The target was a methyltransferase from Endozoicomonas.

Target sequence, possibly a single domain: MAIIDILPSNLSGNVMELGCGWGHLIPMLREKYPDNKIEFWERSPIPATFTRVVYGIDVKRKDFFDANYSNAELIICYLFPDGMKRIETDIIPQLPKGCWVLTHTFSLSGRKPVQVIKADDLYKTPVYLYQIL

Starting antibody Fv, numbered sequentially along each chain: VH: EVQLQESGPSLVKPSQTLSLTCSVTGDSITSDDWSWIRKFPGNKLEYMGYILYTGSTDYHPSLKSRISITRDTSKNQHYLQLSSVTTEDTATYYCANTRGDYWGEGTLVTVSA VL: DIVLTQSPATLSVTPGDSVSLSCRASQSVNKNLHWYQQKSHESPRLLIKYVSILESGIPSRFSGSGSGTDFTLSINSVETEDFGMYFCQQRFDGQRTFGGGTKLEIK

This is the structural model for those sequences.
Amino acid sequence: MAIIDILPSNLSGNVMELGCGWGHLIPMLREKYPDNKIEFWERSPIPATFTRVVYGIDVKRKDFFDANYSNAELIICYLFPDGMKRIETDIIPQLPKGCWVLTHTFSLSGRKPVQVIKADDLYKTPVYLYQIL
Amino acid sequence: EVQLQESGPSLVKPSQTLSLTCSVTGDSITSDDWSWIRKFPGNKLEYMGYILYTGSTDYHPSLKSRISITRDTSKNQHYLQLSSVTTEDTATYYCANTRGDYWGEGTLVTVSA
Amino acid sequence: DIVLTQSPATLSVTPGDSVSLSCRASQSVNKNLHWYQQKSHESPRLLIKYVSILESGIPSRFSGSGSGTDFTLSINSVETEDFGMYFCQQRFDGQRTFGGGTKLEIK
Repeated sequence: MAIIDILPSNLSGNVMELGCGWGHLIPMLREKYPDNKIEFWERSPIPATFTRVVYGIDVKRKDFFDANYSNAELIICYLFPDGMKRIETDIIPQLPKGCWVLTHTFSLSGRKPVQVIKADDLYKTPVYLYQIL
Repeated sequence: EVQLQESGPSLVKPSQTLSLTCSVTGDSITSDDWSWIRKFPGNKLEYMGYILYTGSTDYHPSLKSRISITRDTSKNQHYLQLSSVTTEDTATYYCANTRGDYWGEGTLVTVSA
Repeated sequence: DIVLTQSPATLSVTPGDSVSLSCRASQSVNKNLHWYQQKSHESPRLLIKYVSILESGIPSRFSGSGSGTDFTLSINSVETEDFGMYFCQQRFDGQRTFGGGTKLEIK
């Protein structure tokens, strides 16, 4: 619930979820962005296969560090701290100006978020929203 | 300190399978993503493919019918197999991580009758 | 395939000179362009990632610039340890290709 409230409205470009796992955000993202291209990326084969079968969608399993970010307007990611460091060094430099980045649980260390919220879950997990300047 | 070392035969006959090992020390291979690159005579580099920490692989389209990259996490090694080799596969073969900040020393493989 | 064309093929200089090496892509690679050095009898060494970000431990005399299709590696005041091959690499859109290289040699 809280995540959908801070996501930007009226995007015309691509939405990309990096590390979609078991697909728990897919229904919400499809509802929020019904007309946008949404890419779901999961590098782990078992969660990727589950998500593909359960939701009937294409889940990209390749290395998303080499994905095409030229038309990205929103990046949603949830990775462990080592993966988040790689996001900051290897993905952020590729993003267009104005692109939004939402991180779940872990923050980007080199940037100040535009907004921070607590997810509506048992642990009140922090969610961070950034915009590439 | 992460270190990579290639090993395998230096001479392979045409039509055989080239098999190389990359041994990694200083960290677990499950902590990174790994790739194979080769350098032809004349200083031309070709990226051959990778294996992610999850075990997922992807290969250069021109090689994907002949190439296999695998790993053994208990030995902390990853492997390159290239089948049906020709003299055009003569090159120095390197293993590296996909970020390109760790490289093996490279091993020259000559394909000759 | 994205072709990277490096020029010149060979660049002969005296230590202390400043030089620029060119890498041109056949189509846009956005900012996903990287530079490697390879000295004689050594493995490639990553110098610069994403056009202009120096790797840790790389001397500040190295710098990178460009975007889209045209990229430049600059070395301010070449030192004797800098002689060798220089390769650009693109990693755009799931592809990875290298340029043909520029040999930097002592005059």

All structures and binding effects described here came from computation, and none was measured.

The first variant carried the light-chain swap G94S in CDR-L3, where the glycine made a backbone-to-backbone hydrogen bond with target D66. In silico, the swap sharply lowered affinity relative to the starting design, which remained the running best. No reliable pose emerged for the serine variant. Glycine fits tight spaces and adopts backbone angles that other residues resist, so even a small side chain may have disturbed the loop's approach to D66.

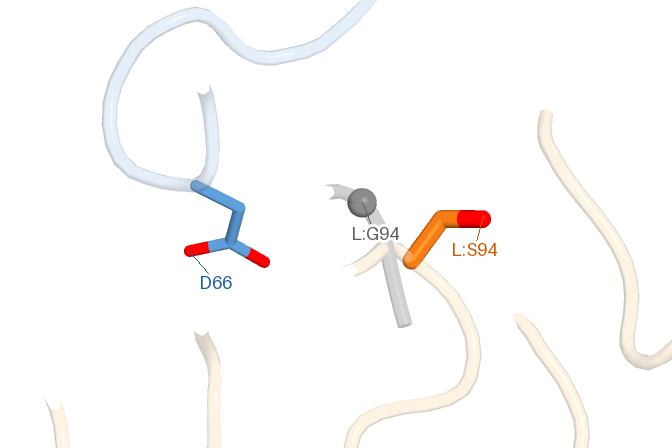
Light-chain G94S is overlaid on the earlier pose near target D66, with the old side chain gray, the new one orange and target residues blue. Each close-up shows one of several predicted models, with close polar atoms joined by dashes; a bond that most other predictions lack is treated as absent in the text.

Next door, light-chain D93N changed an aspartate that also hydrogen-bonded to target D66 through the backbone and rested against target N68. For predicted binding, this was very harmful. The variant could not be placed on the target with confidence. The contacts did not explain such a loss, since asparagine has nearly the same shape and could offer the same backbone bond. The negative charge may have helped organize the loop.

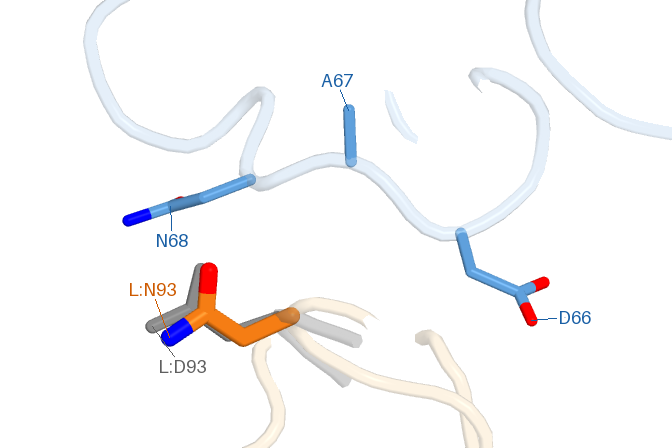
Light-chain D93N is shown with target D66, A67 and N68.

Light-chain N30I altered a CDR-L1 asparagine that only grazed target S70 and Q94. The swap was worth a look, because it severely impaired modelled binding. The isoleucine variant had no dependable pose. Such light contacts hardly accounted for the result, although a branched, nonpolar side chain may have suited this polar edge, or the loop's own shape, poorly.

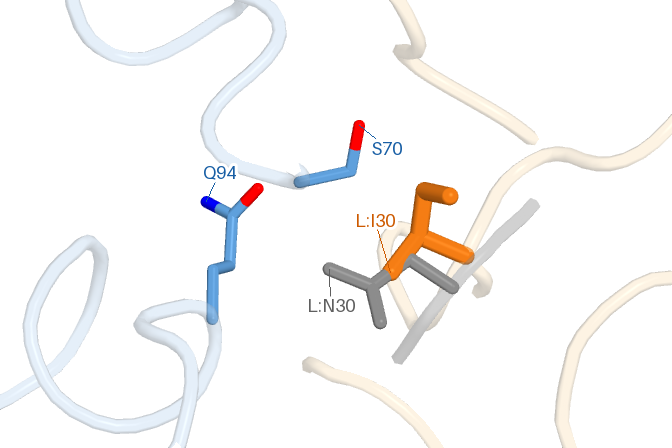
Light-chain N30I appears beside target S70 and Q94.

On the heavy chain, D58S replaced a CDR-H2 aspartate that lay against target K62 and formed a salt bridge with it. The predicted consequence for complex formation was a large loss, and the binding geometry became uncertain. Serine is polar, but it is shorter and uncharged, so it probably could not stand in for a carboxylate as the lysine's partner.

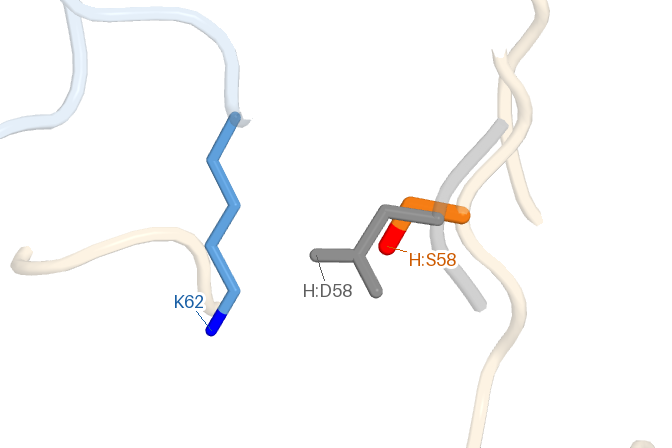
Heavy-chain D58S is drawn with target K62.

Light-chain Y50A changed a CDR-L2 tyrosine that hydrogen-bonded to the backbone of target D90 and pressed against D90, P93 and Q94. Applied to the running best, it strongly disfavored binding in the prediction. No convincing complex was found. Alanine lacks both the hydroxyl and the broad ring, which likely left this helical patch of the target without its main partner.

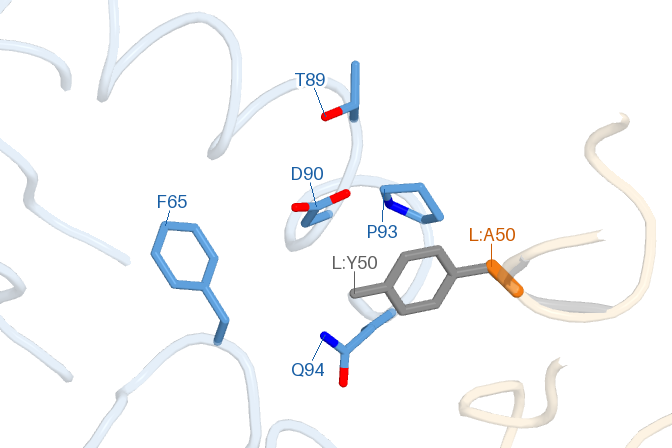
Light-chain Y50A is overlaid on the earlier pose near target D90, P93 and Q94.

Then came heavy-chain D58L, again at the aspartate paired with target K62. It hurt predicted binding badly, leaving no trustworthy pose. Leucine could in principle lie along the lysine's hydrocarbon stem, but it cannot balance the charged tip. With a small polar residue and a larger nonpolar one both faring poorly, the missing negative charge was the simplest shared explanation.

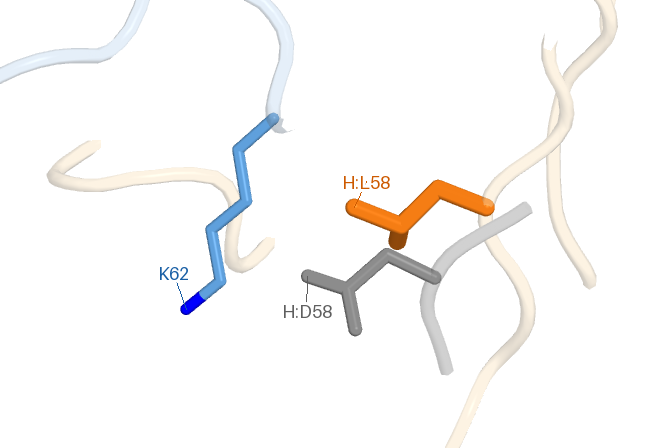
Heavy-chain D58L is shown next to target K62.

Heavy-chain Y50Q replaced the CDR-H2 tyrosine that leaned on target D63 and hydrogen-bonded to its backbone. In silico, affinity fell steeply, and the variant did not settle into a credible pose. Glutamine can donate hydrogen bonds, but it is shorter and more flexible than tyrosine. The rigid ring probably supplied a packing surface while holding the hydroxyl where the target's backbone could accept it.

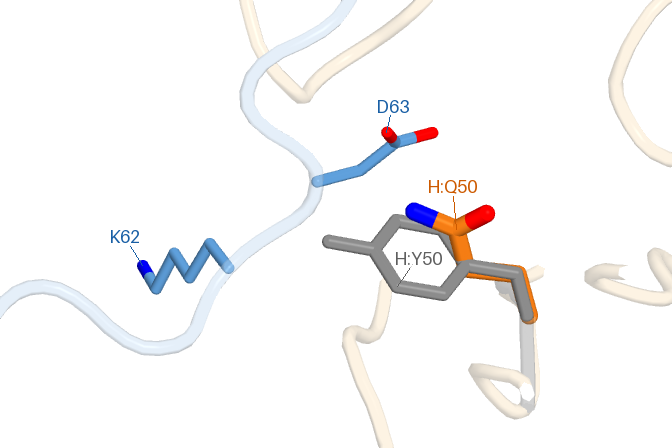
Heavy-chain Y50Q is overlaid on the earlier pose near target K62 and D63.

Light-chain Y50R returned to the other chain's tyrosine, the one covering target D90, P93 and Q94 and bonding to the D90 backbone. For modelled binding, the swap was highly detrimental. Arginine might have paired with D90, yet no well-defined complex resulted. Together with the alanine variant, this suggested that the site depended on tyrosine's flat ring and hydroxyl, for which length and a complementary charge were no substitute.

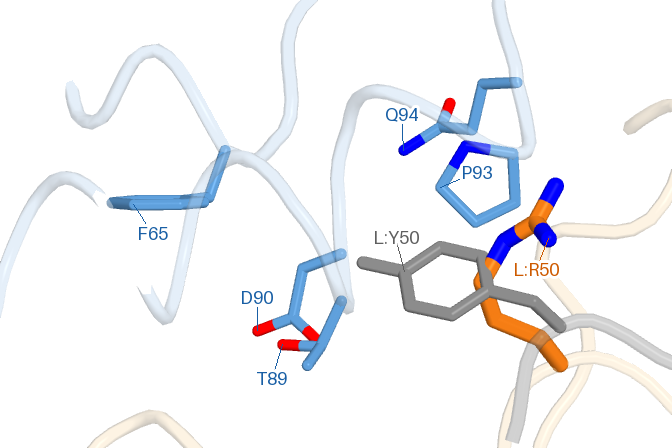
Light-chain Y50R appears with target D90, P93 and Q94.

Light-chain R96G removed a CDR-L3 arginine that formed a salt bridge with target D66. It deserved attention because it greatly weakened predicted binding. The glycine variant's placement was unreliable. Deleting the side chain would have deprived D66 of its counter-charge and may also have loosened the loop whose backbone held that same aspartate.

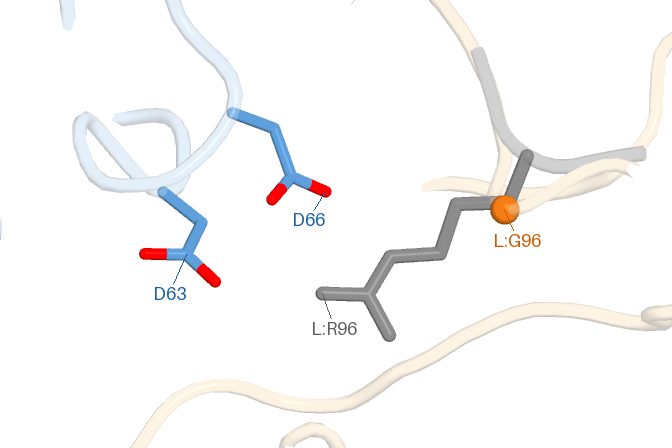
Light-chain R96G is overlaid on the earlier pose near target D63 and D66.

Light-chain K49T changed a framework lysine that formed a salt bridge with target D90. The computed consequence for complex formation was a gain, and this variant became the running best. The threonine made no consistent contact with the target, but heavy-chain R99, in CDR-H3, acquired a salt bridge with D90. Removing the lysine may have freed the aspartate for this other partner and eased a local crowding of positive charge. The lost salt bridge had thus been replaced, which showed why the neighbors of a swap also need inspecting.

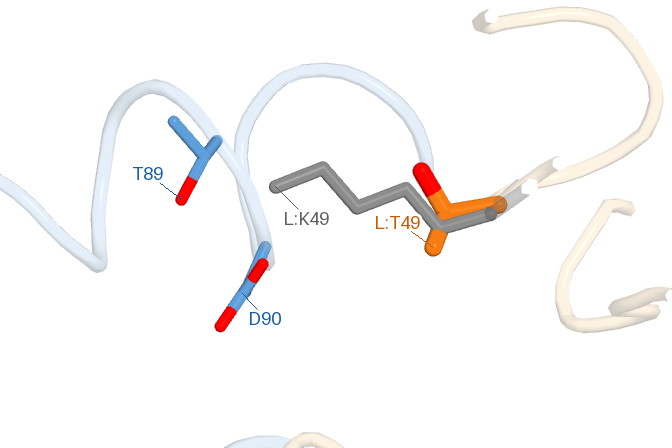
Light-chain K49T is drawn with target T89 and D90.

Heavy-chain S56Y replaced a CDR-H2 serine that hydrogen-bonded to target R61. Applied to the running best, which now held light-chain K49T, it favored predicted binding and was carried forward. The hydrogen bond disappeared, and the tyrosine instead lay against both R61 and K62. Arginine and lysine have long stems that pack well on an aromatic face, and this broader contact plausibly outweighed one small polar interaction.

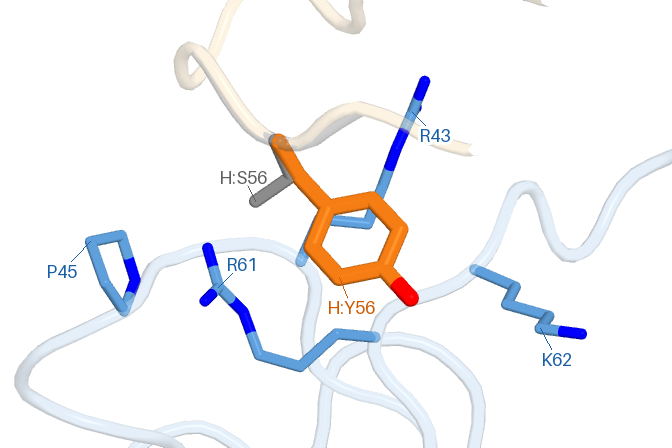
Heavy-chain S56Y is shown near target R61 and K62.

Light-chain G94L revisited the glycine whose backbone bonded to target D66. It did great damage to modelled binding, so the running best kept its glycine. As with serine, no pose could be assigned with confidence. Two side chains of different size and polarity had now fared equally poorly, which pointed to a need for glycine's compactness or backbone freedom.

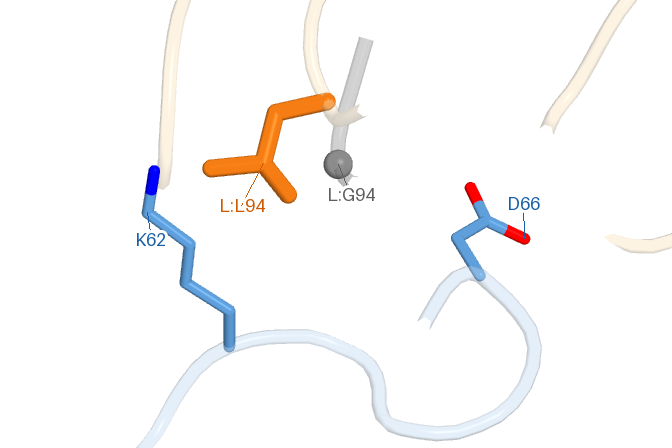
Light-chain G94L is overlaid on the earlier pose near target K62 and D66.

Heavy-chain Y53D exchanged a CDR-H2 tyrosine that rested against target R43. In silico, affinity rose markedly, and the swap joined light-chain K49T and heavy-chain S56Y in the running best. The aspartate formed a salt bridge with R43, which heavy-chain D33 also engaged. This arginine apparently gained more from a second carboxylate than from a ring. Aromatic packing had helped at R61 and K62, so the best partner for a basic residue seemed to depend on its local geometry.

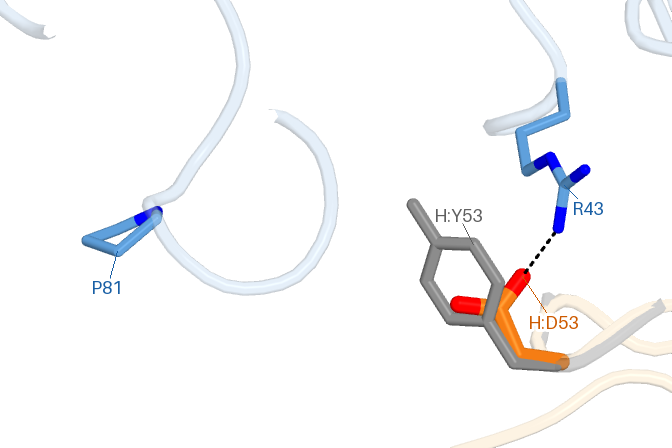
Heavy-chain Y53D appears with target R43 and P81.

Light-chain D93S tested again the aspartate that touched target N68 and shared a backbone hydrogen bond with D66. For predicted binding, it was severely harmful, and no secure pose was obtained. Serine, like asparagine, kept some polarity while giving up the charge. The carboxylate therefore appeared to matter, although its contacts with the target still did not reveal why.

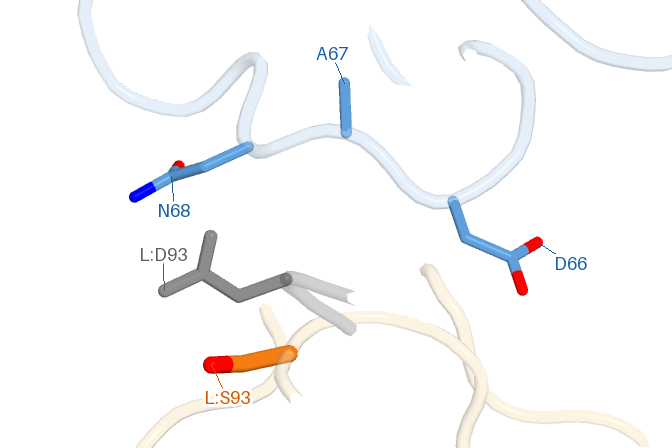
Light-chain D93S is overlaid on the earlier pose near target D66, A67 and N68.

Heavy-chain D33K reversed the charge of a CDR-H1 aspartate that formed a salt bridge with target R43 while sitting close to the similarly charged D63. It merited a look because it drastically reduced computed binding. The variant lacked a believable pose. Lysine might have relieved the repulsion from D63, but it also put a longer, positive side chain beside R43. Pairing with the arginine was probably worth more than escaping the nearby acid.

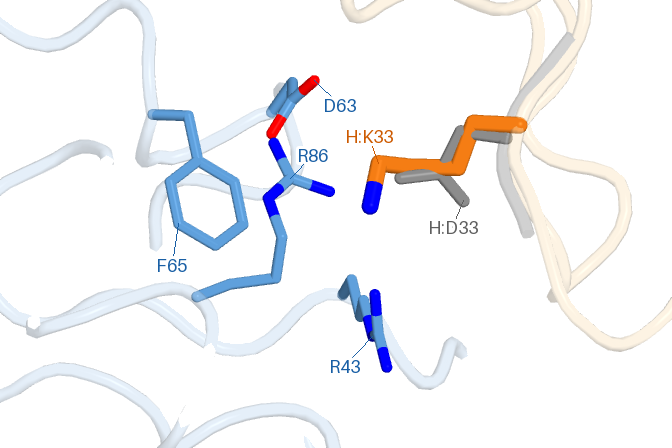
Heavy-chain D33K is drawn with target R43, D63, F65 and R86.

Light-chain F92S replaced a CDR-L3 phenylalanine that packed against target N68. The predicted consequence for the complex was a clear loss, though not a drastic one, and the running best was unchanged. The serine only brushed target D66, while neighboring light-chain D93 gained a hydrogen bond to N68. That bond apparently did not make up for the surface the ring had covered.

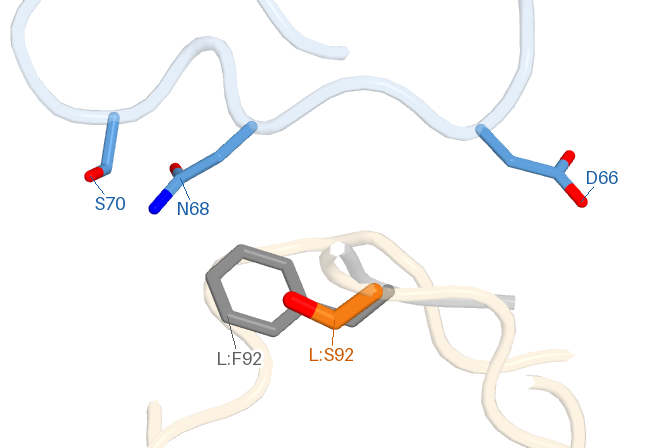
Light-chain F92S is shown with target D66, N68 and S70.

The best design overall combined light-chain K49T with heavy-chain S56Y and Y53D. Its predicted binding was far better than that of the starting design, and its interface was modelled with confidence.

Final sequence: VH: EVQLQESGPSLVKPSQTLSLTCSVTGDSITSDDWSWIRKFPGNKLEYMGYILDTGYTDYHPSLKSRISITRDTSKNQHYLQLSSVTTEDTATYYCANTRGDYWGEGTLVTVSA VL: DIVLTQSPATLSVTPGDSVSLSCRASQSVNKNLHWYQQKSHESPRLLITYVSILESGIPSRFSGSGSGTDFTLSINSVETEDFGMYFCQQRFDGQRTFGGGTKLEIK

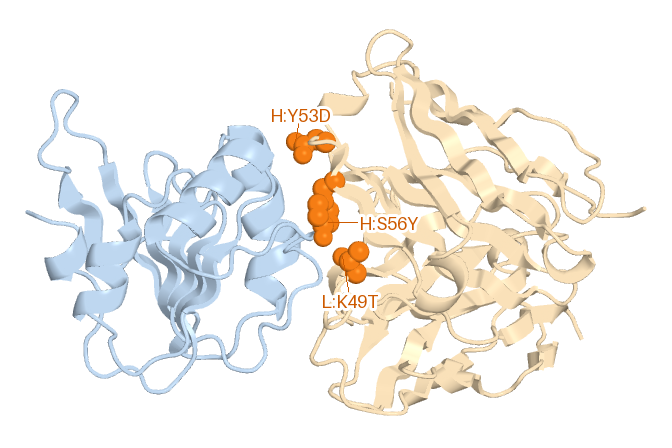
The whole final complex is shown with the target pale blue, the binder pale orange and the side chains that differ from the start as orange spheres.

Along the target's basic loops, the predictions favored acidic heavy-chain partners: D33 and D53 for R43, and D58 for K62. They also favored tyrosine at heavy-chain 56, lying against R61 and K62, and at heavy-chain 50, bonding to the backbone of D63. Heavy-chain L52 and T54 added contacts with R43 but were never varied.

At target D66 and N68, the preferred light-chain arrangement was a ring at 92, aspartate at 93, glycine at 94 and arginine at 96. The helical patch of D90, P93 and Q94 was best served by light-chain Y50, with heavy-chain R99 pairing with D90 once light-chain 49 was threonine. Asparagine was favored over isoleucine at light-chain 30, and in the final model it hydrogen-bonded to the backbone of target Q94.

The predictions argued against neutralizing or reversing the charges at heavy-chain 33 and 58 or light-chain 93 and 96, adding a side chain at light-chain 94, and giving up the ring at light-chain 92 or at position 50 of either chain. They favored swaps that gave a target residue a better partner while leaving those anchors in place.